# Shaping a nanobody against an ACT domain protein

The starting design was a nanobody (VHH) that sat against an ACT domain-containing protein from Bacteroidota, using its CDR3 loop, part of CDR2 and its framework.

Target sequence: MRNDFIIEVLADNNFSVLNRMINVLNRRRVRIKKLVAHENEENFRKGGATMLLHTTPEMIEKVKQQLEKLIEVESANYYKADTVQRDALFSIDTLNDKHLSKSY

Starting nanobody: QVQLQESGGGLVQPGGSLRLSCTASESIFSLVSVGWYRQISGKERELVARIEIKDSGLDYSDSVKGRFTITRDNTKNTVYLQMNSLKRGDTAVYYCNALSITGRRIQFIWGQGTQVTVSS

A model of the two together, with the target as the first chain:
Amino acid sequence: MRNDFIIEVLADNNFSVLNRMINVLNRRRVRIKKLVAHENEENFRKGGATMLLHTTPEMIEKVKQQLEKLIEVESANYYKADTVQRDALFSIDTLNDKHLSKSY
Amino acid sequence: QVQLQESGGGLVQPGGSLRLSCTASESIFSLVSVGWYRQISGKERELVARIEIKDSGLDYSDSVKGRFTITRDNTKNTVYLQMNSLKRGDTAVYYCNALSITGRRIQFIWGQGTQVTVSS
């Protein structure tokens, strides 16, 4: 049965690591509903990605294993997304567009 | 970066009680929510209880309503899960999770987990 999973990847921040992660997903034909990539603020040589994936429990486990085989990847951990977590990932642009007081 | 430390797990008989603690390394006032999730062996991690920091909104899964209570102590940066009337089906690894949103950065922060075993 297909579910929404969040997978969190910690990795070395080099030019090709994001592309290699996406290739793992594409080869497995895993649907990416959202991808947020980031640089570690304290160490720019490190970073990661948070991905919302629509897939099966069996496939997300295979994706985790394949991501962890990439030399740049330190860890990949997944869990079933709940509604609040999913909404937060989709709401980030809306929060920035609203007329709310916030620091830039 | 905020770190979460869980404690309070253990072995308890059916009908017993335990209290889990989740202590944040920084002020919890900077967080959107703090909650407890559990992973029953062979199943996906699921929400148990969540408290929204700004308005103290509470969210409980149906399976624990009336038996579990989430509370917080702001002076200790700690969120508690009081688990009463425990059943064998509550056996799981319990994880603390925090949602942090700062500007455009969303972080889902997890603790290491603490084992709760309900067995006679």

All structures, and every gain, loss or preservation of binding, were computed rather than measured. Numbering runs sequentially along each chain, without an antibody scheme, and mutations always belong to the binder.

CDR3 supplied mostly hydrophobic contacts: L99 lay on target A88, I106 on target A88, L89 and I92, and F108 on target I6, T50, Q85 and L89. Target D82 took a hydrogen bond from binder Y37 and a salt bridge from binder R50. Framework residues E44 and W110 rested on target F5 and Y79, respectively.

## Candidate 1

L99D/R105L/F108Y was expected to hurt binding. Binder L99 and F108 had been seated against the target while R105 only grazed it, and the mutant had no reliable pose. A charge beside nonpolar target A88 may have been costly, although the three mutations were not separated.

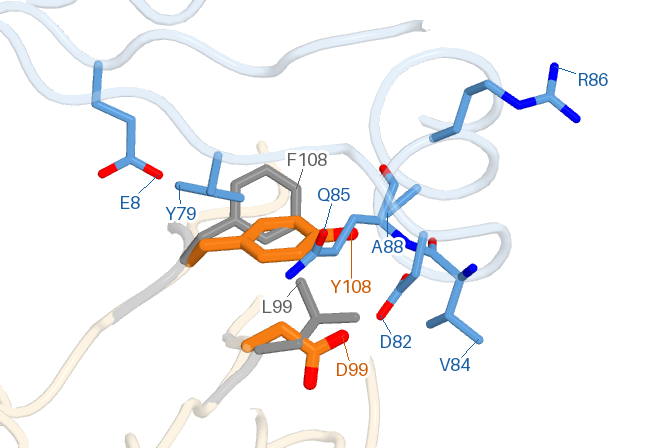
L99D and F108Y are laid onto the earlier pose near target Y79, Q85 and A88, with old side chains gray, new ones orange and target residues blue. Throughout, dashed lines are the polar contacts of just the one model drawn; the discussion ignores those that don't recur across predictions.

## Candidate 2

K54T/I101R was also expected to hurt, so the start remained the working design. Binder K54 had no stable partner, and I101 had leaned on target L95. The mutant could not be placed with confidence, leaving the cause unclear.

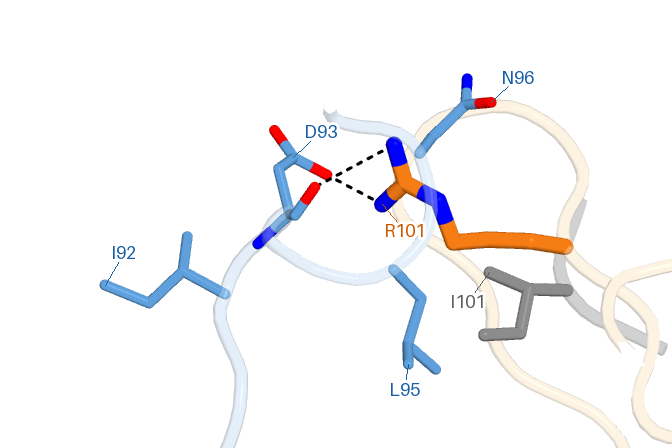
I101R is shown with target I92, D93, L95 and N96.

## Candidate 3

E52F/K54T/D55G was expected to help greatly and became the working design. Where E52 had made no lasting contact, F52 lay against target V84, H99 and L100. Binder T54 only brushed target L100, and G55 stayed free. Elsewhere, binder V32, Y37 and L99 gained contacts with target L100, Q85 and L95, respectively, while I106 left target L89. Covering a partly hydrophobic patch with a ring was a plausible source of the gain, though F52 was not tested alone.

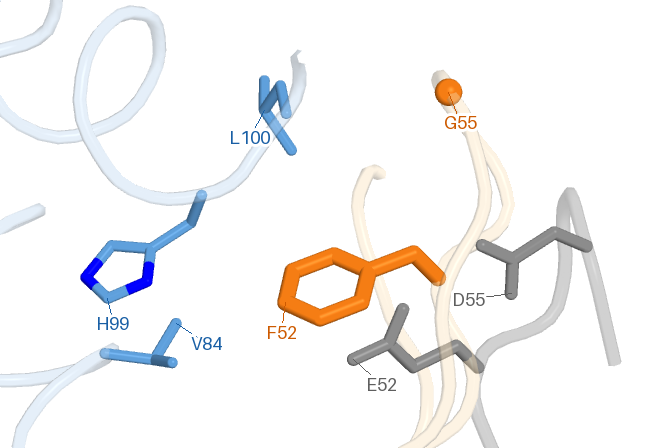
E52F and D55G appear with target V84, H99 and L100.

## Candidate 4

I101R/F108S was expected to help, and both mutations were carried forward. Binder I101 had rested on target I92, whereas R101 hydrogen-bonded to target T94, including its backbone. Binder S108 kept the former ring's contact with target L89 and formed hydrogen bonds to target E8 and Q85, suggesting that a small hydroxyl suited this partly polar site.

The pose also shifted, giving target K80 a salt bridge with binder E44 and a backbone hydrogen bond with binder R45. I101R had also been part of candidate 2, a reminder that a losing combination need not condemn each member.

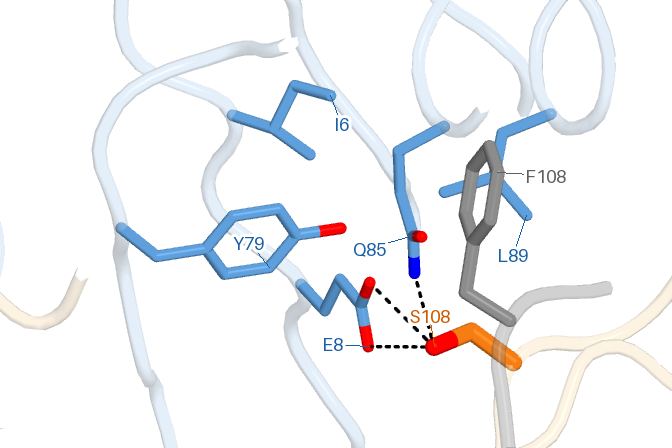
F108S is shown among target I6, E8, Y79, Q85 and L89.

## Candidate 5

L99Y/R105K/S108L was expected to hurt badly. No dependable pose emerged. Leucine could not reproduce the hydrogen bonds from S108 to target E8 and Q85, and tyrosine may have crowded the space L99 had filled beside target Q85 and A88.

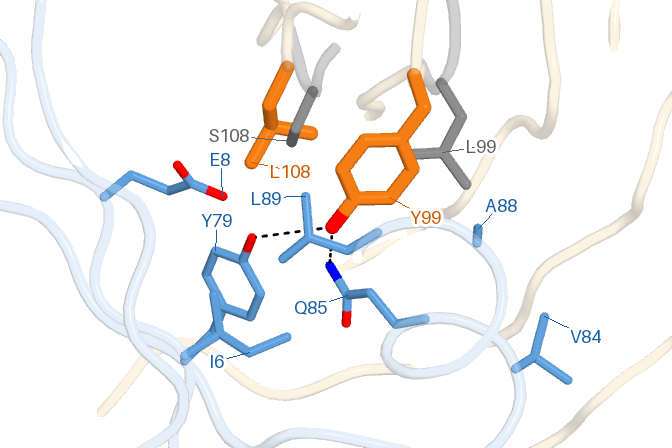
L99Y and S108L appear near target E8, Q85, A88 and L89.

## Candidate 6

Together, R50Q/L99M/G103D were expected to hurt severely. The mutant's placement was uncertain. Binder R50 had formed a salt bridge with target D82 and a hydrogen bond with target Q85, so losing its charge was a likely cost. Changes to the packed L99 and peripheral G103 may have added to it.

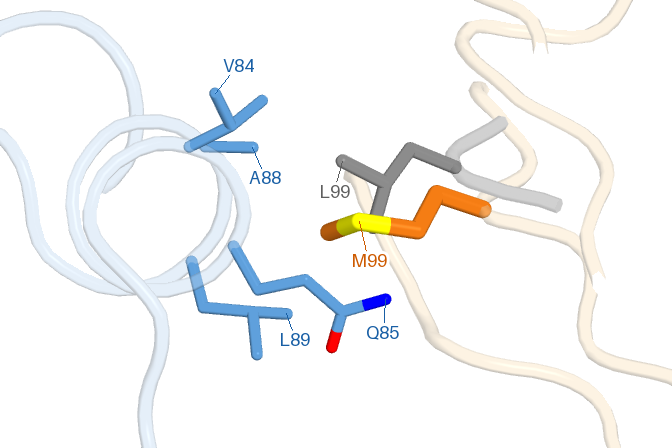
L99M is shown with target V84, Q85, A88 and L89.

## Candidate 7

L58S/L99W/T102V was likewise expected to hurt greatly. Binder L58 had made a backbone hydrogen bond with target K102, and T102 had only skimmed target E41. Tryptophan may have been too bulky for leucine's place on the target helix, but no trustworthy pose was available to check this.

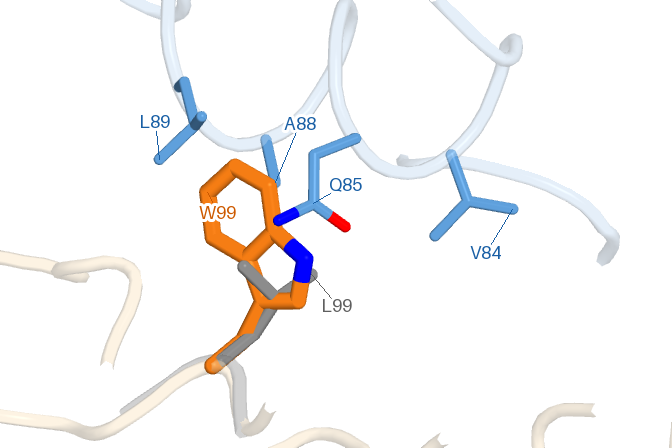
L99W is laid onto the earlier pose beside target V84, Q85, A88 and L89.

## Candidate 8

G57D/L99I was expected to hurt and was set aside. Binder I99 kept leucine's contacts with target Q85 and A88, D57 reached target K102 where glycine had no partner, and R101 gained a hydrogen bond to the backbone of target L95. These contacts did not explain the decline.

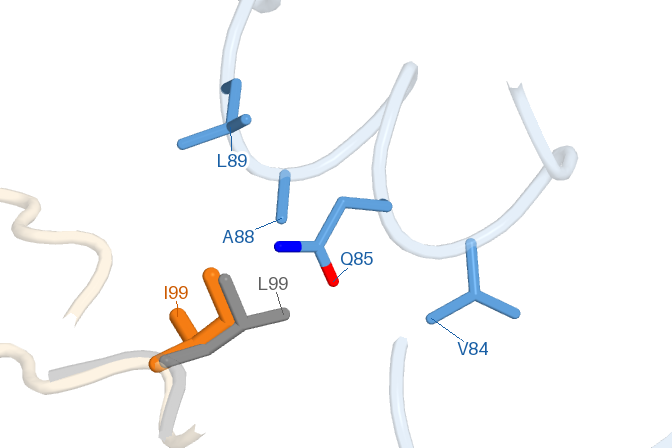
L99I appears against target V84, Q85, A88 and L89.

## Candidate 9

D59S/R105V was expected to hurt by a wide margin. No convincing pose was found, although D59 had only grazed target V84 and K102, and R105 target H38 and T94. Such faint contacts offered little explanation.

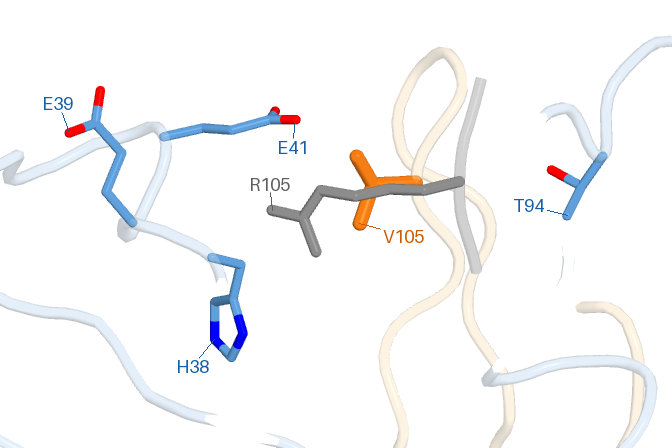
R105V is overlaid on the earlier pose near target H38, E39, E41 and T94.

## Candidate 10

With F52L/R104I, binding was expected to stay about the same, and the working design was retained. Binder F52 had lain on target V84, S101 and K102, while L52 just brushed V84. Binder I104 lost arginine's salt bridge to target D93 and its contacts with target T94 and L95. Those interactions apparently contributed little on balance.

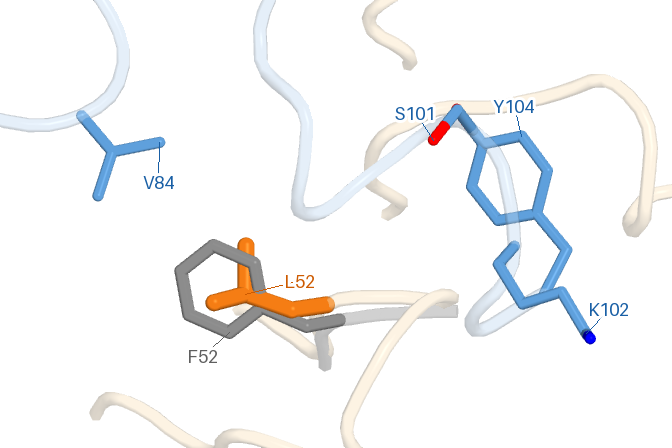
F52L is shown with target V84, S101, K102 and Y104.

## Candidate 11

G55I/D59Y was expected to hurt heavily. Binder G55 had no steady partner and D59 only marginal ones, yet the mutant lacked a reliable pose. Larger side chains may have disturbed the shape of CDR2, something the contacts could not establish.

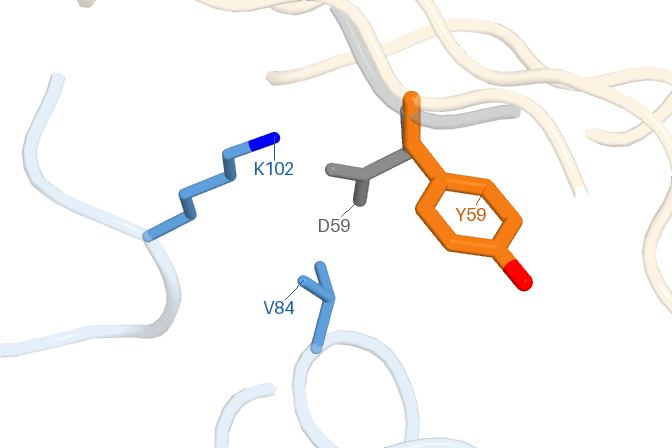
D59Y is laid onto the earlier pose beside target V84 and K102.

## Candidate 12

F52I/S56G was expected neither to help nor to hurt appreciably and was not adopted. Binder I52 held on to target V84 but gave up target S101 and K102, while position 56 stayed unengaged. As in candidate 10, a smaller hydrophobic residue seemed adequate at binder position 52.

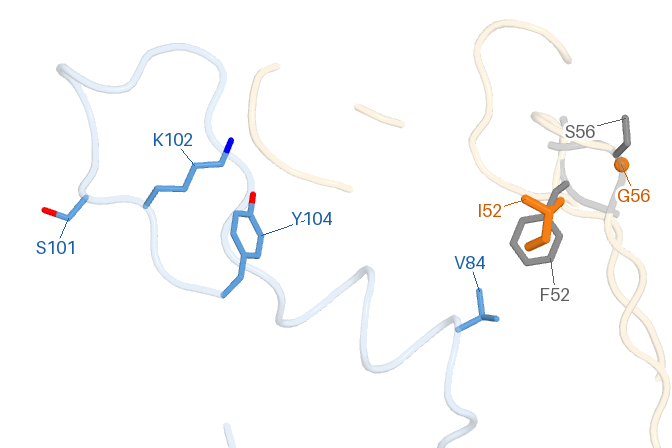
F52I and S56G appear with target V84, S101, K102 and Y104.

## Candidate 13

G57D/I106F was expected to help, and the pair entered the working design. Unlike glycine, D57 formed a salt bridge with target K98 and both touched and hydrogen-bonded to target H99. Binder F106 kept isoleucine's contacts with target A88 and T94 and extended to target L100.

Binder F52 also regained target H99, and R101 bonded to the backbone of target L100, although binder R50 and N97 lost hydrogen bonds to target Q85. The acid and the ring may have secured the target's C-terminal loop together, since G57D had not made these bonds in candidate 8.

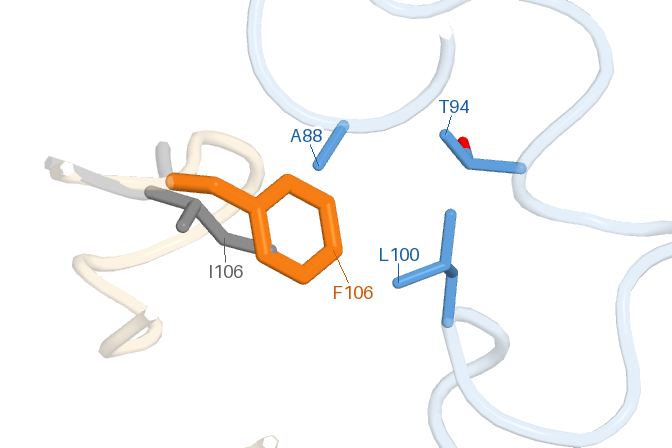
I106F is shown against target A88, T94 and L100.

## Candidate 14

F52W/D57E/S108G was expected to hurt greatly. The complex could not be modelled with confidence. Glycine removed the hydroxyl that had bonded to target E8 and Q85. The longer acid may also have fitted target K98 and H99 poorly, and the larger ring may have crowded target V84.

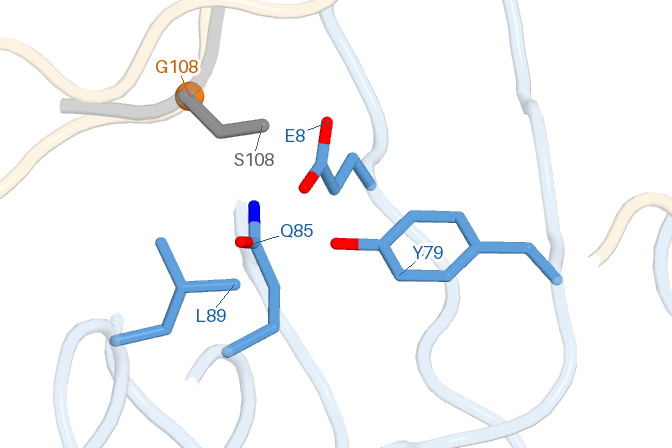
S108G appears among target E8, Y79, Q85 and L89.

## Candidate 15

The combination F52I/R101I/F106V was expected to hurt badly. Binder I52 lost target H99 and scarcely reached target V84. Binder I101 gave up target L100 and K102, merely grazing target L95, and V106 kept target A88 and T94 but fell short of L100.

Binder D57 also lost its bonds to target K98 and H99. New contacts with target Q85 and L89 apparently could not make up for releasing the loop. Because F52I had been tolerated earlier, suspicion fell more on the other two mutations, though the background had changed.

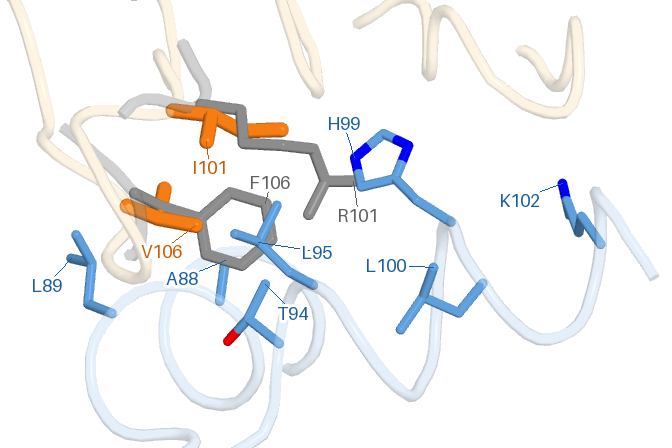
F106V and R101I are shown near target A88, T94, L95, L100 and K102.

## Candidate 16

D57T/R105P was expected to hurt severely. No credible pose remained. Threonine lacked the charge that had paired with target K98. Binder R105 had only brushed target V36, but proline there may have distorted the backbone next to F106.

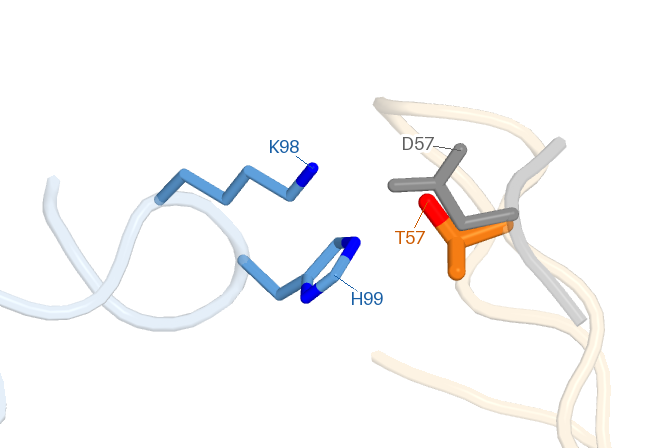
D57T is overlaid on the earlier pose beside target K98 and H99.

## Candidate 17

D57L/G103Q was expected to hurt. Binder L57 lost aspartate's hold on target K98 and H99, and position 103 remained unengaged. Binder F52 traded target H99 for L100, R101 lost its bond to the backbone of target L100, and T102 gained a hydrogen bond to target E41. The result was consistent with a useful role for aspartate at binder position 57.

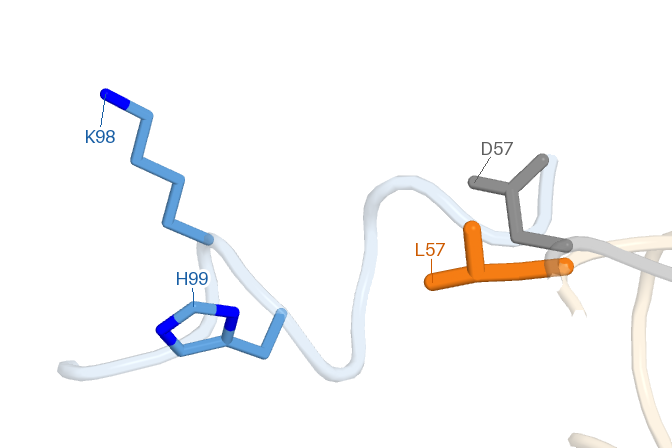
D57L appears with target K98 and H99.

## What the target wanted from a binder

The best design was candidate 13, which carried E52F/K54T/D55G/G57D/I101R/I106F/F108S. It was predicted to bind far better than the start, with a confidently modelled interface.

Final nanobody: QVQLQESGGGLVQPGGSLRLSCTASESIFSLVSVGWYRQISGKERELVARIFITGSDLDYSDSVKGRFTITRDNTKNTVYLQMNSLKRGDTAVYYCNALSRTGRRFQSIWGQGTQVTVSS

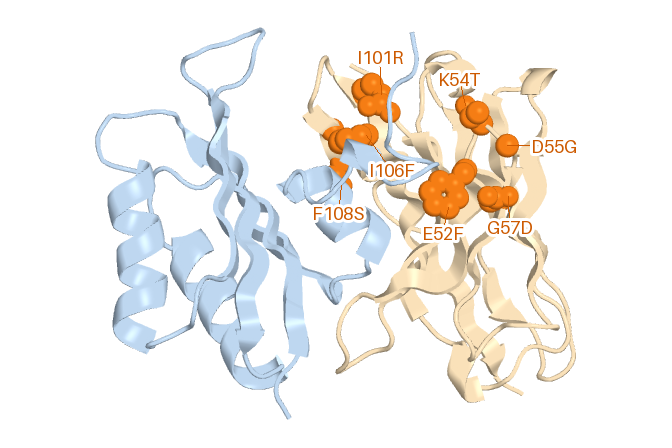
The whole final complex is shown with the target pale blue, the binder pale orange and side chains that differ from the start as orange spheres.

The predictions favored a largely polar anchor, with binder Y37 and R50 on target D82, E44 and E46 paired with target K80, and W110 on target Y79 and E8. Along the target helix, they favored leucine at binder position 99 against Q85 and A88, and a small hydroxyl at 108 between target E8 and Q85.

Around the target's C-terminal loop, they favored aspartate at binder position 57 for K98 and H99, arginine at 101 for the L100 backbone, and phenylalanine at 106 to reach L100. Binder position 52 suited a hydrophobic residue near target V84, with leucine and isoleucine tolerated in an earlier background.

The predictions argued against replacing binder L99, removing the charge of R50 or D57, losing the S108 hydroxyl, or shortening R101 and F106 together. Every candidate that altered binder D59 or R105 also fared worse, despite their faint contacts. All mutations came in groups, so each of these preferences remained an inference.